The target is tRNA-specific adenosine deaminase from Gammaproteobacteria.

Target sequence: MLSNRIAVSQRDTAYMQLALNQAAHAKRSHEVPIGAILVWNDHVIATAYNQTLTRCDPTAHAEIVVLQETAKQLKNHRLLDATLYVTLEPCLMCVGAMIQARIKRLVFGAYDARLGTIMHQLHRLKGLNHSFEVAEGVLSEACSKELKQFFKYKRCRHGA

Starting minibinder sequence: QYNPEVVKNLAPAVREMLEEGESEERVLRFATSFIRRFPSPRERREGRRAVKQILAEHRRKLAQ

Predicted starting complex, target first:
């Protein structure tokens, strides 16, 4: 029963591919290649990529940028019924932002081995006033490959 | 940079939505928004054509 609600659809795969396009754009801008999109009412409302270097802003993760843009477009700080697609498992900051935005569902691609357990720890946190559905590992290999290629390229340029 | 995988994901997603009983209105809402993100005018035209064909086939099946 609950497993059917977290099943990945062809539409989820299509949306994650759009997020990967945003990750590629980040790469071309010399940013860590993480992309995100926000879907609301069957529309792609906003797309974003990591901009921490470009904006000189340590919080300008793809997830934060896409939440901010969507909130501006909808003129609402609460993004009920929104689904956020991101190419990499979100950090604690971004999970907190999604809770504050009251999104309905998170879909992520690659797992972040450094974080390990953030998504598993959420149910242990007391006092949270919102929860969202999670689908994980969508296009995980493609998402991981993009990150691995980026860091290999950066190492080669620095080594030269 | 062009990513051809985005274009390839359109038709399977549209067909799955129709098989699950989603309305043509919702299918068009998804498809229109998704196609807008295609990188070239040619790909956007091809996407719109593909969706039109899939919907026409679906309507014919419903008429039988």
């Amino acid at each position: 029963m609950l497993s059917n609600r977290i099943a990945v659809s062809q539409r989820d795969t299509a949306y994650m591919q759009l997020a990967l396009n945003q990750a590629a754009h980040a790469k071309r801008s010399h940013e860590v290649p993480i992309g995100a999109i926000l879907v609301w009412n069957d529309h792609v409302i906003a797309t974003a990529y990591n901009q921490t270097l470009t904006r000189c802003d340590p919080t300008a993760h793809a997830e934060i940028v896409v939440l901010q843009e969507t909130a501006k477009q909808l003129k609402n700080h609460r993004l009920l019924d929104a689904t956020l697609y991101v190419t990499l498992e979100p950090c604690l900051m971004c999970v907190g932002a999604m809770i504050q935005a009251r999104i309905k569902r998170l879909v992520f691609g690659a797992y972040d081995a450094r974080l390990g357990t953030i998504m598993h720890q959420l149910h242990r946190l007391k006092g949270l006033n919102h929860s969202f559905e999670v689908a994980e590992g969508v296009l995980s290999e493609a998402c991981s490959k993009e990150l691995k290629q980026f860091f290999k390229y950066k190492r080669c340029r620095h080594g030269a | 940079q062009y990513n051809p995988e985005v274009v390839k994901n359109l038709a399977p997603a549209v067909r799955e939505m129709l098989e699950e009983g989603e309305s043509e209105e919702r299918v068009l809402r998804f498809a229109t928004s998704f196609i807008r993100r295609f990188p070239s005018p040619r790909e956007r035209r091809e996407g719109r054509r593909a969706v039109k064909q899939i919907l026409a086939e679906h309507r014919r099946k419903l008429a039988q």

All structures and binding effects here are predicted by computation, and none is measured experimentally.

Step 1 is p.Met17Ile/p.Phe30Ala. Both original binder residues lie against target Arg11, and Phe30 also meets target Tyr15. Predicted affinity falls sharply, and the pair is dropped. The variant cannot be placed reliably on the target. Losing the ring may leave a cavity, though the two changes are not separated.

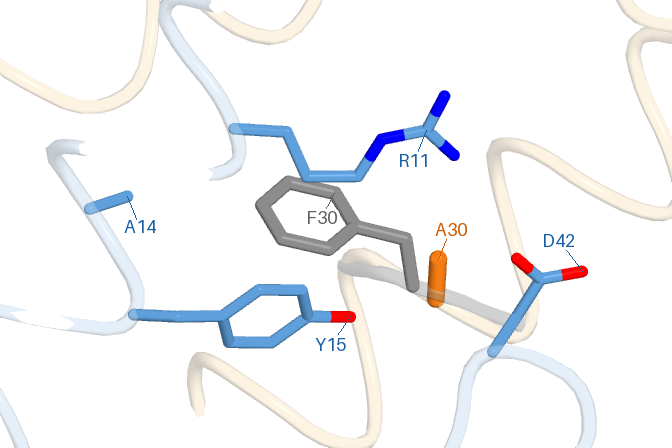
p.Phe30Ala, overlaid on the earlier pose near target Arg11, Ala14, Tyr15 and Asp42, with the old side chain gray, the new orange and target residues blue. Each close-up shows one of several predicted models, with close polar atoms joined by dashes; the discussion ignores those that don't recur across predictions.

Step 2, p.Val6Phe/p.Glu16Phe, alters the binder's first helix. Val6 touches target Gln17 and Leu18, while Glu16 touches target Ser9 and Gln10 and hydrogen-bonds to the latter's backbone. The pair is predicted to be strongly deleterious and is discarded. No dependable complex emerges. Phenylalanine cannot keep that hydrogen bond, and either ring may crowd the interface.

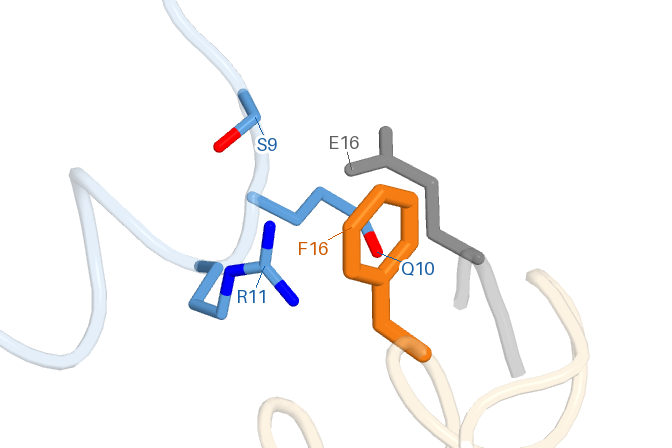
p.Glu16Phe beside target Ser9, Gln10 and Arg11.

Step 3 makes p.Phe34Ile/p.Arg37Gln in the binder's second helix. Phe34 contacts target Ala14, Tyr15 and Leu18; Arg37 contacts target Leu18, Val44 and Thr47 and hydrogen-bonds to the Val44 backbone. Predicted affinity is about unchanged, so neither is kept. Ile34 retains Ala14 and Tyr15, Gln37 retains only Leu18, and binder Ser33 gains packing against Val44, perhaps offsetting the losses.

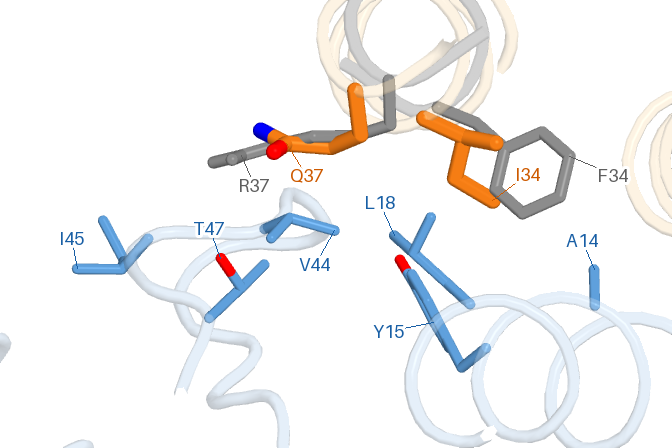
p.Phe34Ile/p.Arg37Gln among target Ala14, Tyr15, Leu18, Val44 and Thr47.

Step 4 is p.Arg29His/p.Ser33Trp. Binder Arg29 forms a salt bridge with target Asp42, binder Ser33 hydrogen-bonds to the target Val44 backbone, and both touch target His43. The variant comes out far behind in the prediction and is dropped. Its placement is uncertain; tryptophan may not fit so near the target strand, and the salt bridge is probably lost.

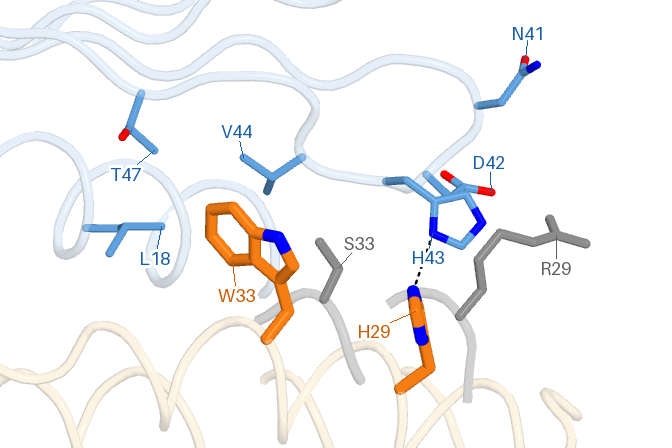
p.Arg29His/p.Ser33Trp near target Asp42, His43 and Val44.

Step 5, p.Phe34Trp, enlarges the ring resting on target Ala14, Tyr15 and Leu18. Predicted affinity rises, and this becomes the working design. Trp34 keeps those neighbors and adds a hydrogen bond to the Ala14 backbone. That bond, which phenylalanine cannot donate, plausibly outweighs binder Val6 losing touch with Leu18.

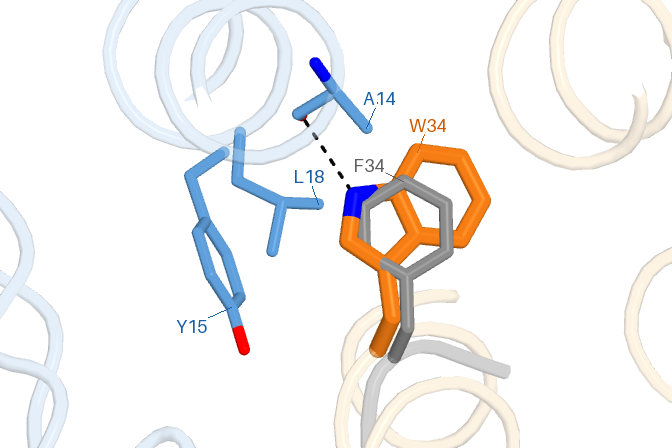
p.Phe34Trp against target Ala14, Tyr15 and Leu18.

Step 6 is p.Asn9His/p.Arg37Gln. Binder Asn9 currently touches target Gln17; Arg37 lies across target Leu18, Val44 and Thr47, hydrogen-bonding to the Val44 and Ile45 backbones. Predicted affinity increases, and both changes carry forward. His9 contacts target Ala14 and Gln17 and hydrogen-bonds to Gln17, while Gln37 keeps only Leu18 and Val44 packing. The histidine's added contacts could explain the gain, but neither change is tested alone.

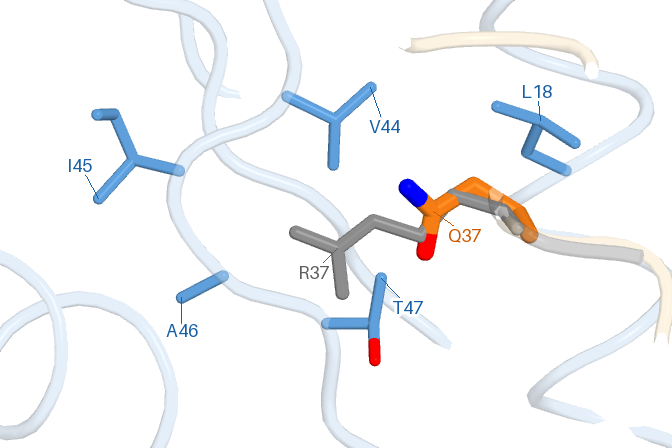
p.Arg37Gln near target Leu18, Val44, Ile45 and Thr47.

Step 7, p.Val6Asn, replaces a valine that now has no consistent target contact. The change is predicted to be neutral and is not kept. Asn6 only grazes target Gln17 and Asn21, probably too lightly to matter.

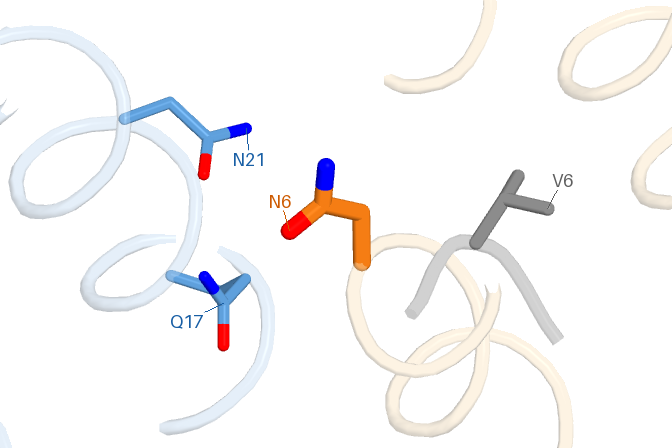
p.Val6Asn near target Gln17 and Asn21, with the old binder overlaid on the new pose.

Step 8 combines p.Val6Asn/p.Trp34Val. Binder Val6 still lacks a steady partner, and Trp34 covers target Ala14, Tyr15 and Leu18, hydrogen-bonding to the Ala14 backbone. The pair comes out ahead in the prediction and joins the working design. Val34 contacts Tyr15 and Leu18, Asn6 hydrogen-bonds to target Asn21, and binder His9 reaches target Thr13, while binder Arg29 loses its bridge to target Asp42. Since Asn6 alone is neutral, the smaller residue at 34 appears to matter, perhaps by letting the first helix settle where Asn6 can bond.

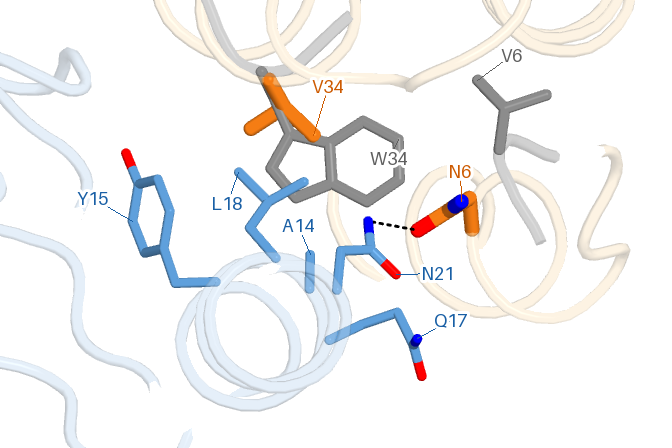
p.Val6Asn/p.Trp34Val along target Ala14, Tyr15, Gln17, Leu18 and Asn21.

Step 9 is p.Ala13Ile, at an alanine resting against target Gln10 and Arg11. Predicted affinity is much lower, so alanine stays. No reliable binding arrangement is found, suggesting that there is little room for a branched side chain.

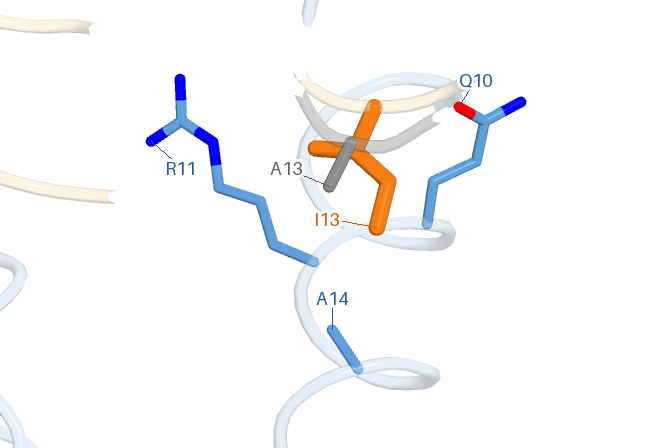
p.Ala13Ile facing target Gln10, Arg11 and Ala14.

Step 10 makes p.Ser33Gly/p.Pro39Met. Binder Ser33 touches target His43 and bonds to the Val44 backbone; Pro39, in a binder loop, brushes target Asn21. Predicted affinity decreases steeply, and both are rejected. Neither new residue holds a target contact. Elsewhere, binder His9, Val34 and Gln37 lose target Leu139, Tyr15 and Leu18 respectively, while new contacts form with target Ser9 and Val44. The interface seems to shift, possibly because glycine removes an anchor and loosens the helix, though methionine may contribute.

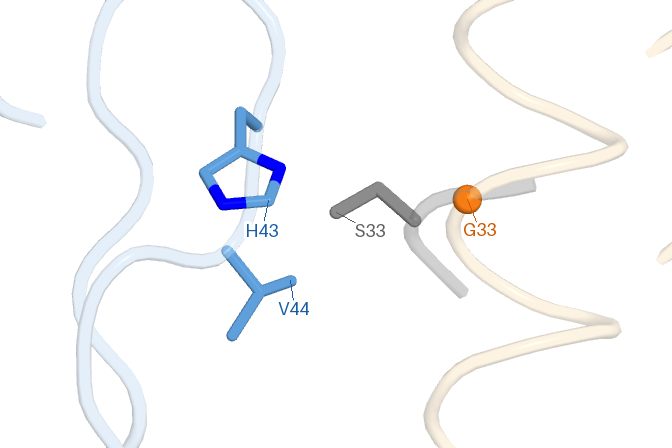
p.Ser33Gly beside target His43 and Val44.

Step 11, p.Pro12Ala, replaces a first-helix proline touching target Gln10. The change is predicted to be beneficial and is adopted. Ala12 keeps that contact, binder Gln37 gains target Thr47, and binder Pro39 settles against target Asn21, while binder Glu5 slips from target Gln17. Alanine restores a backbone hydrogen-bond donor, so a more regular helix may seat the binder better.

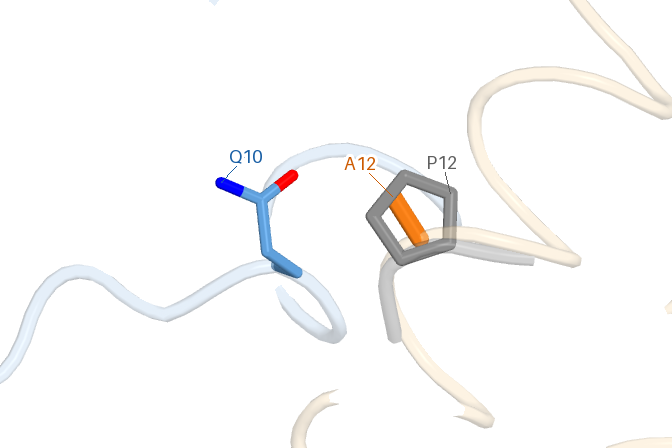
p.Pro12Ala next to target Gln10.

Step 12 is p.Ala13His/p.Ser33Tyr. Binder Ala13 abuts target Gln10 and Arg11, and Ser33 engages target His43 and the Val44 backbone. Predicted affinity falls a long way, and the pair is dropped. No trustworthy complex results; either ring could overfill a tight space.

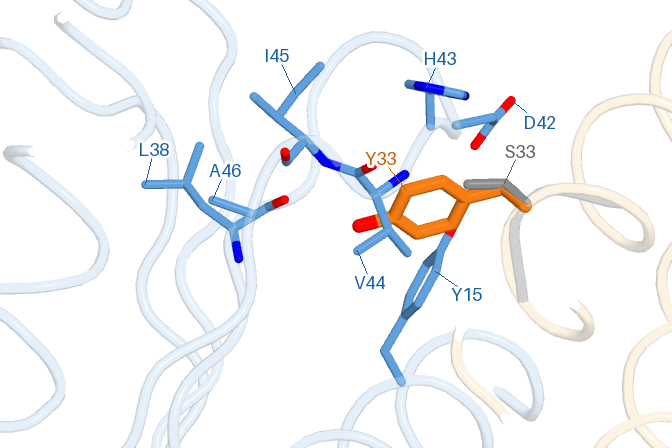
p.Ser33Tyr, overlaid on the earlier pose near target Tyr15, His43 and Val44.

Step 13 tries p.Glu5Trp/p.Ala13Leu. Binder Glu5 only skims target Gln17, whereas Ala13 sits against target Gln10 and Arg11. This variant comes out far behind in the prediction and is discarded. Its position on the target is unresolved. Crowding at 13 would agree with step 9, although an effect of Trp5 cannot be excluded.

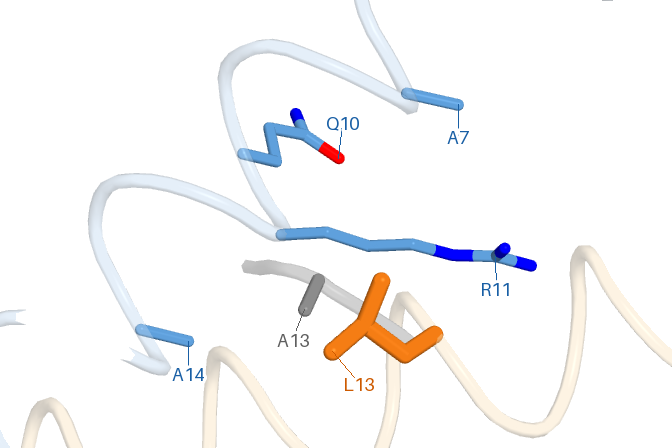
p.Ala13Leu among target Ala7, Gln10, Arg11 and Ala14.

Step 14 is p.Glu22Asp/p.Gln37Phe. Glu22, in a binder loop, forms a salt bridge with target Arg11, and Gln37 touches target Leu18, Val44 and Thr47. Predicted affinity holds about level, and the working design stands. The shorter Asp22 loses the bridge, while Phe37 keeps glutamine's neighbors. The effects may both be small, or may cancel.

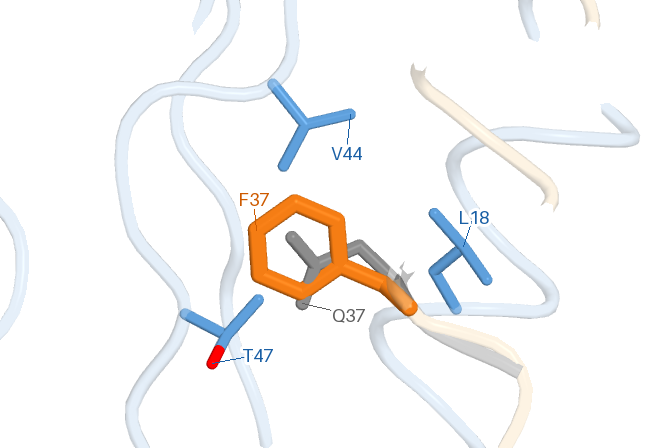
p.Gln37Phe against target Leu18, Val44 and Thr47.

Step 15, p.Arg26His, replaces an arginine that pairs with target Asp42 but lies near the like charge of target Arg11. The prediction is essentially a tie, so arginine remains. His26 makes no lasting target contact, and removing an attraction together with a repulsion may balance out.

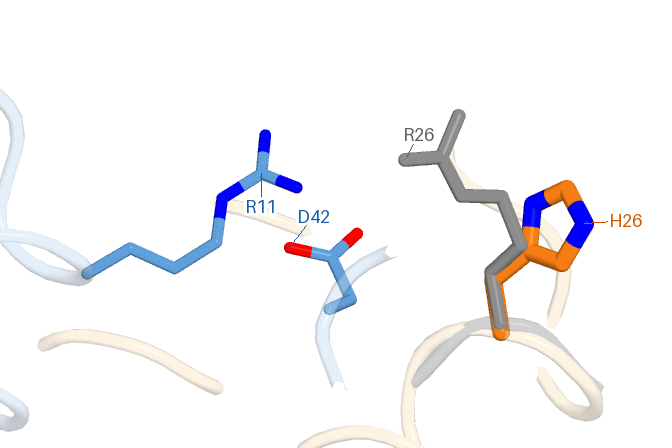
p.Arg26His near target Arg11 and Asp42.

Step 16 applies p.Glu22Met to the glutamate bridging to target Arg11. Predicted affinity hardly moves, and the change is left out. Met22 lies against Arg11 instead. Together with step 14, this suggests that the bridge contributes little.

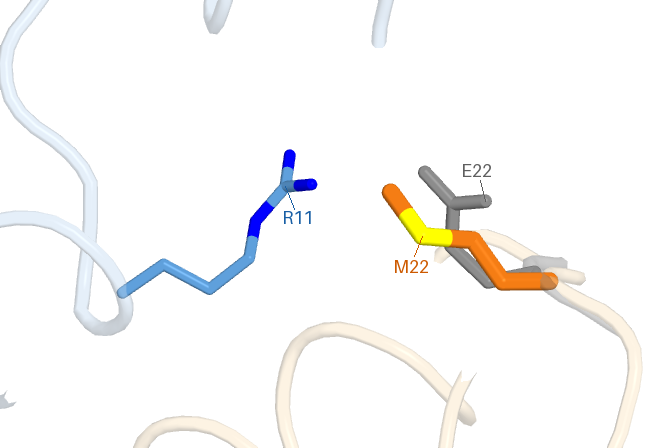
p.Glu22Met beside target Arg11.

Step 17 is p.Arg36Ala, at a second-helix position without a steady target partner. It is predicted to be neutral and is not adopted. Ala36 has no partner either, which probably explains the indifference.

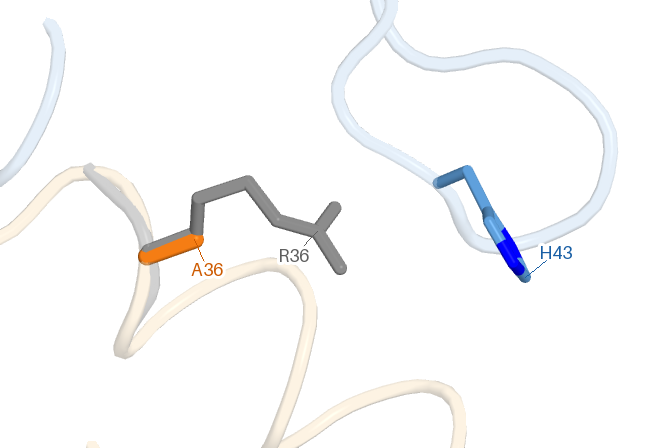
p.Arg36Ala near target His43.

Step 18 tests p.Gln37Phe alone, where glutamine meets target Leu18, Val44 and Thr47. Predicted affinity is neither clearly higher nor lower, so glutamine stays. Phe37 touches the same residues, and binder Arg36 gains a hydrogen bond to target His43. The contacts do not explain why this brings no benefit.

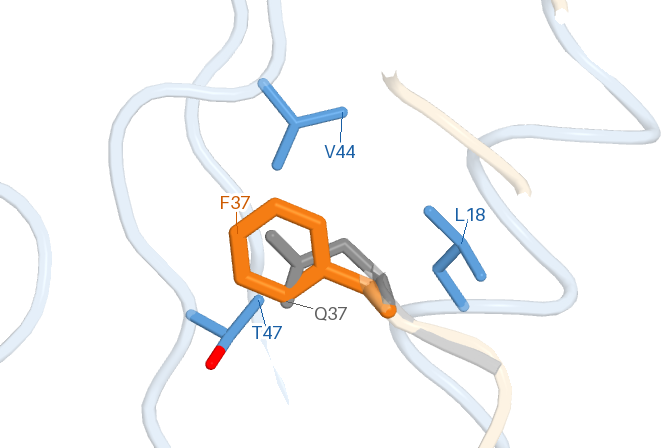
p.Gln37Phe with target Leu18, Val44 and Thr47.

The best design overall is the working design from step 11, carrying p.Val6Asn/p.Asn9His/p.Pro12Ala/p.Phe34Val/p.Arg37Gln. Its predicted affinity is far higher than that of the starting design, and its interface is modelled with confidence.

Final sequence: QYNPENVKHLAAAVREMLEEGESEERVLRFATSVIRQFPSPRERREGRRAVKQILAEHRRKLAQ

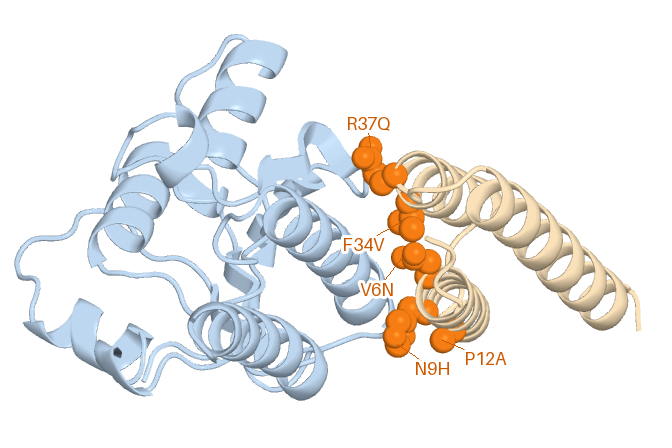
The whole final complex, with the target pale blue, the binder pale orange and side chains that differ from the start as orange spheres.

The predictions favor a binder whose two helices cover the target helix from Gln10 to Asn21 and the neighboring strand at His43, Val44 and Thr47. On the binder's first helix, they favor asparagine at 6 to bond with target Asn21, histidine at 9 against target Thr13, Ala14 and Gln17, alanine over proline at 12, and a small alanine at 13. On the second, they favor a small hydrogen-bonding serine at 33 and a hydrophobic residue at 34 over target Tyr15 and Leu18, with valine doing best when paired with Asn6. Binder position 37 accepts glutamine or phenylalanine.

Binder Glu16, Met17 and Phe30 cover target Gln10, Arg11 and Tyr15 between them and appear worth keeping, although they, like Ser33, are changed only in pairs. The binder's charges at 22, 26 and 36 each seem dispensable. The predictions disfavor bulk at 13 most clearly, and also go against variants with glycine or an aromatic ring at 33, alanine at 30, or phenylalanines at 6 and 16.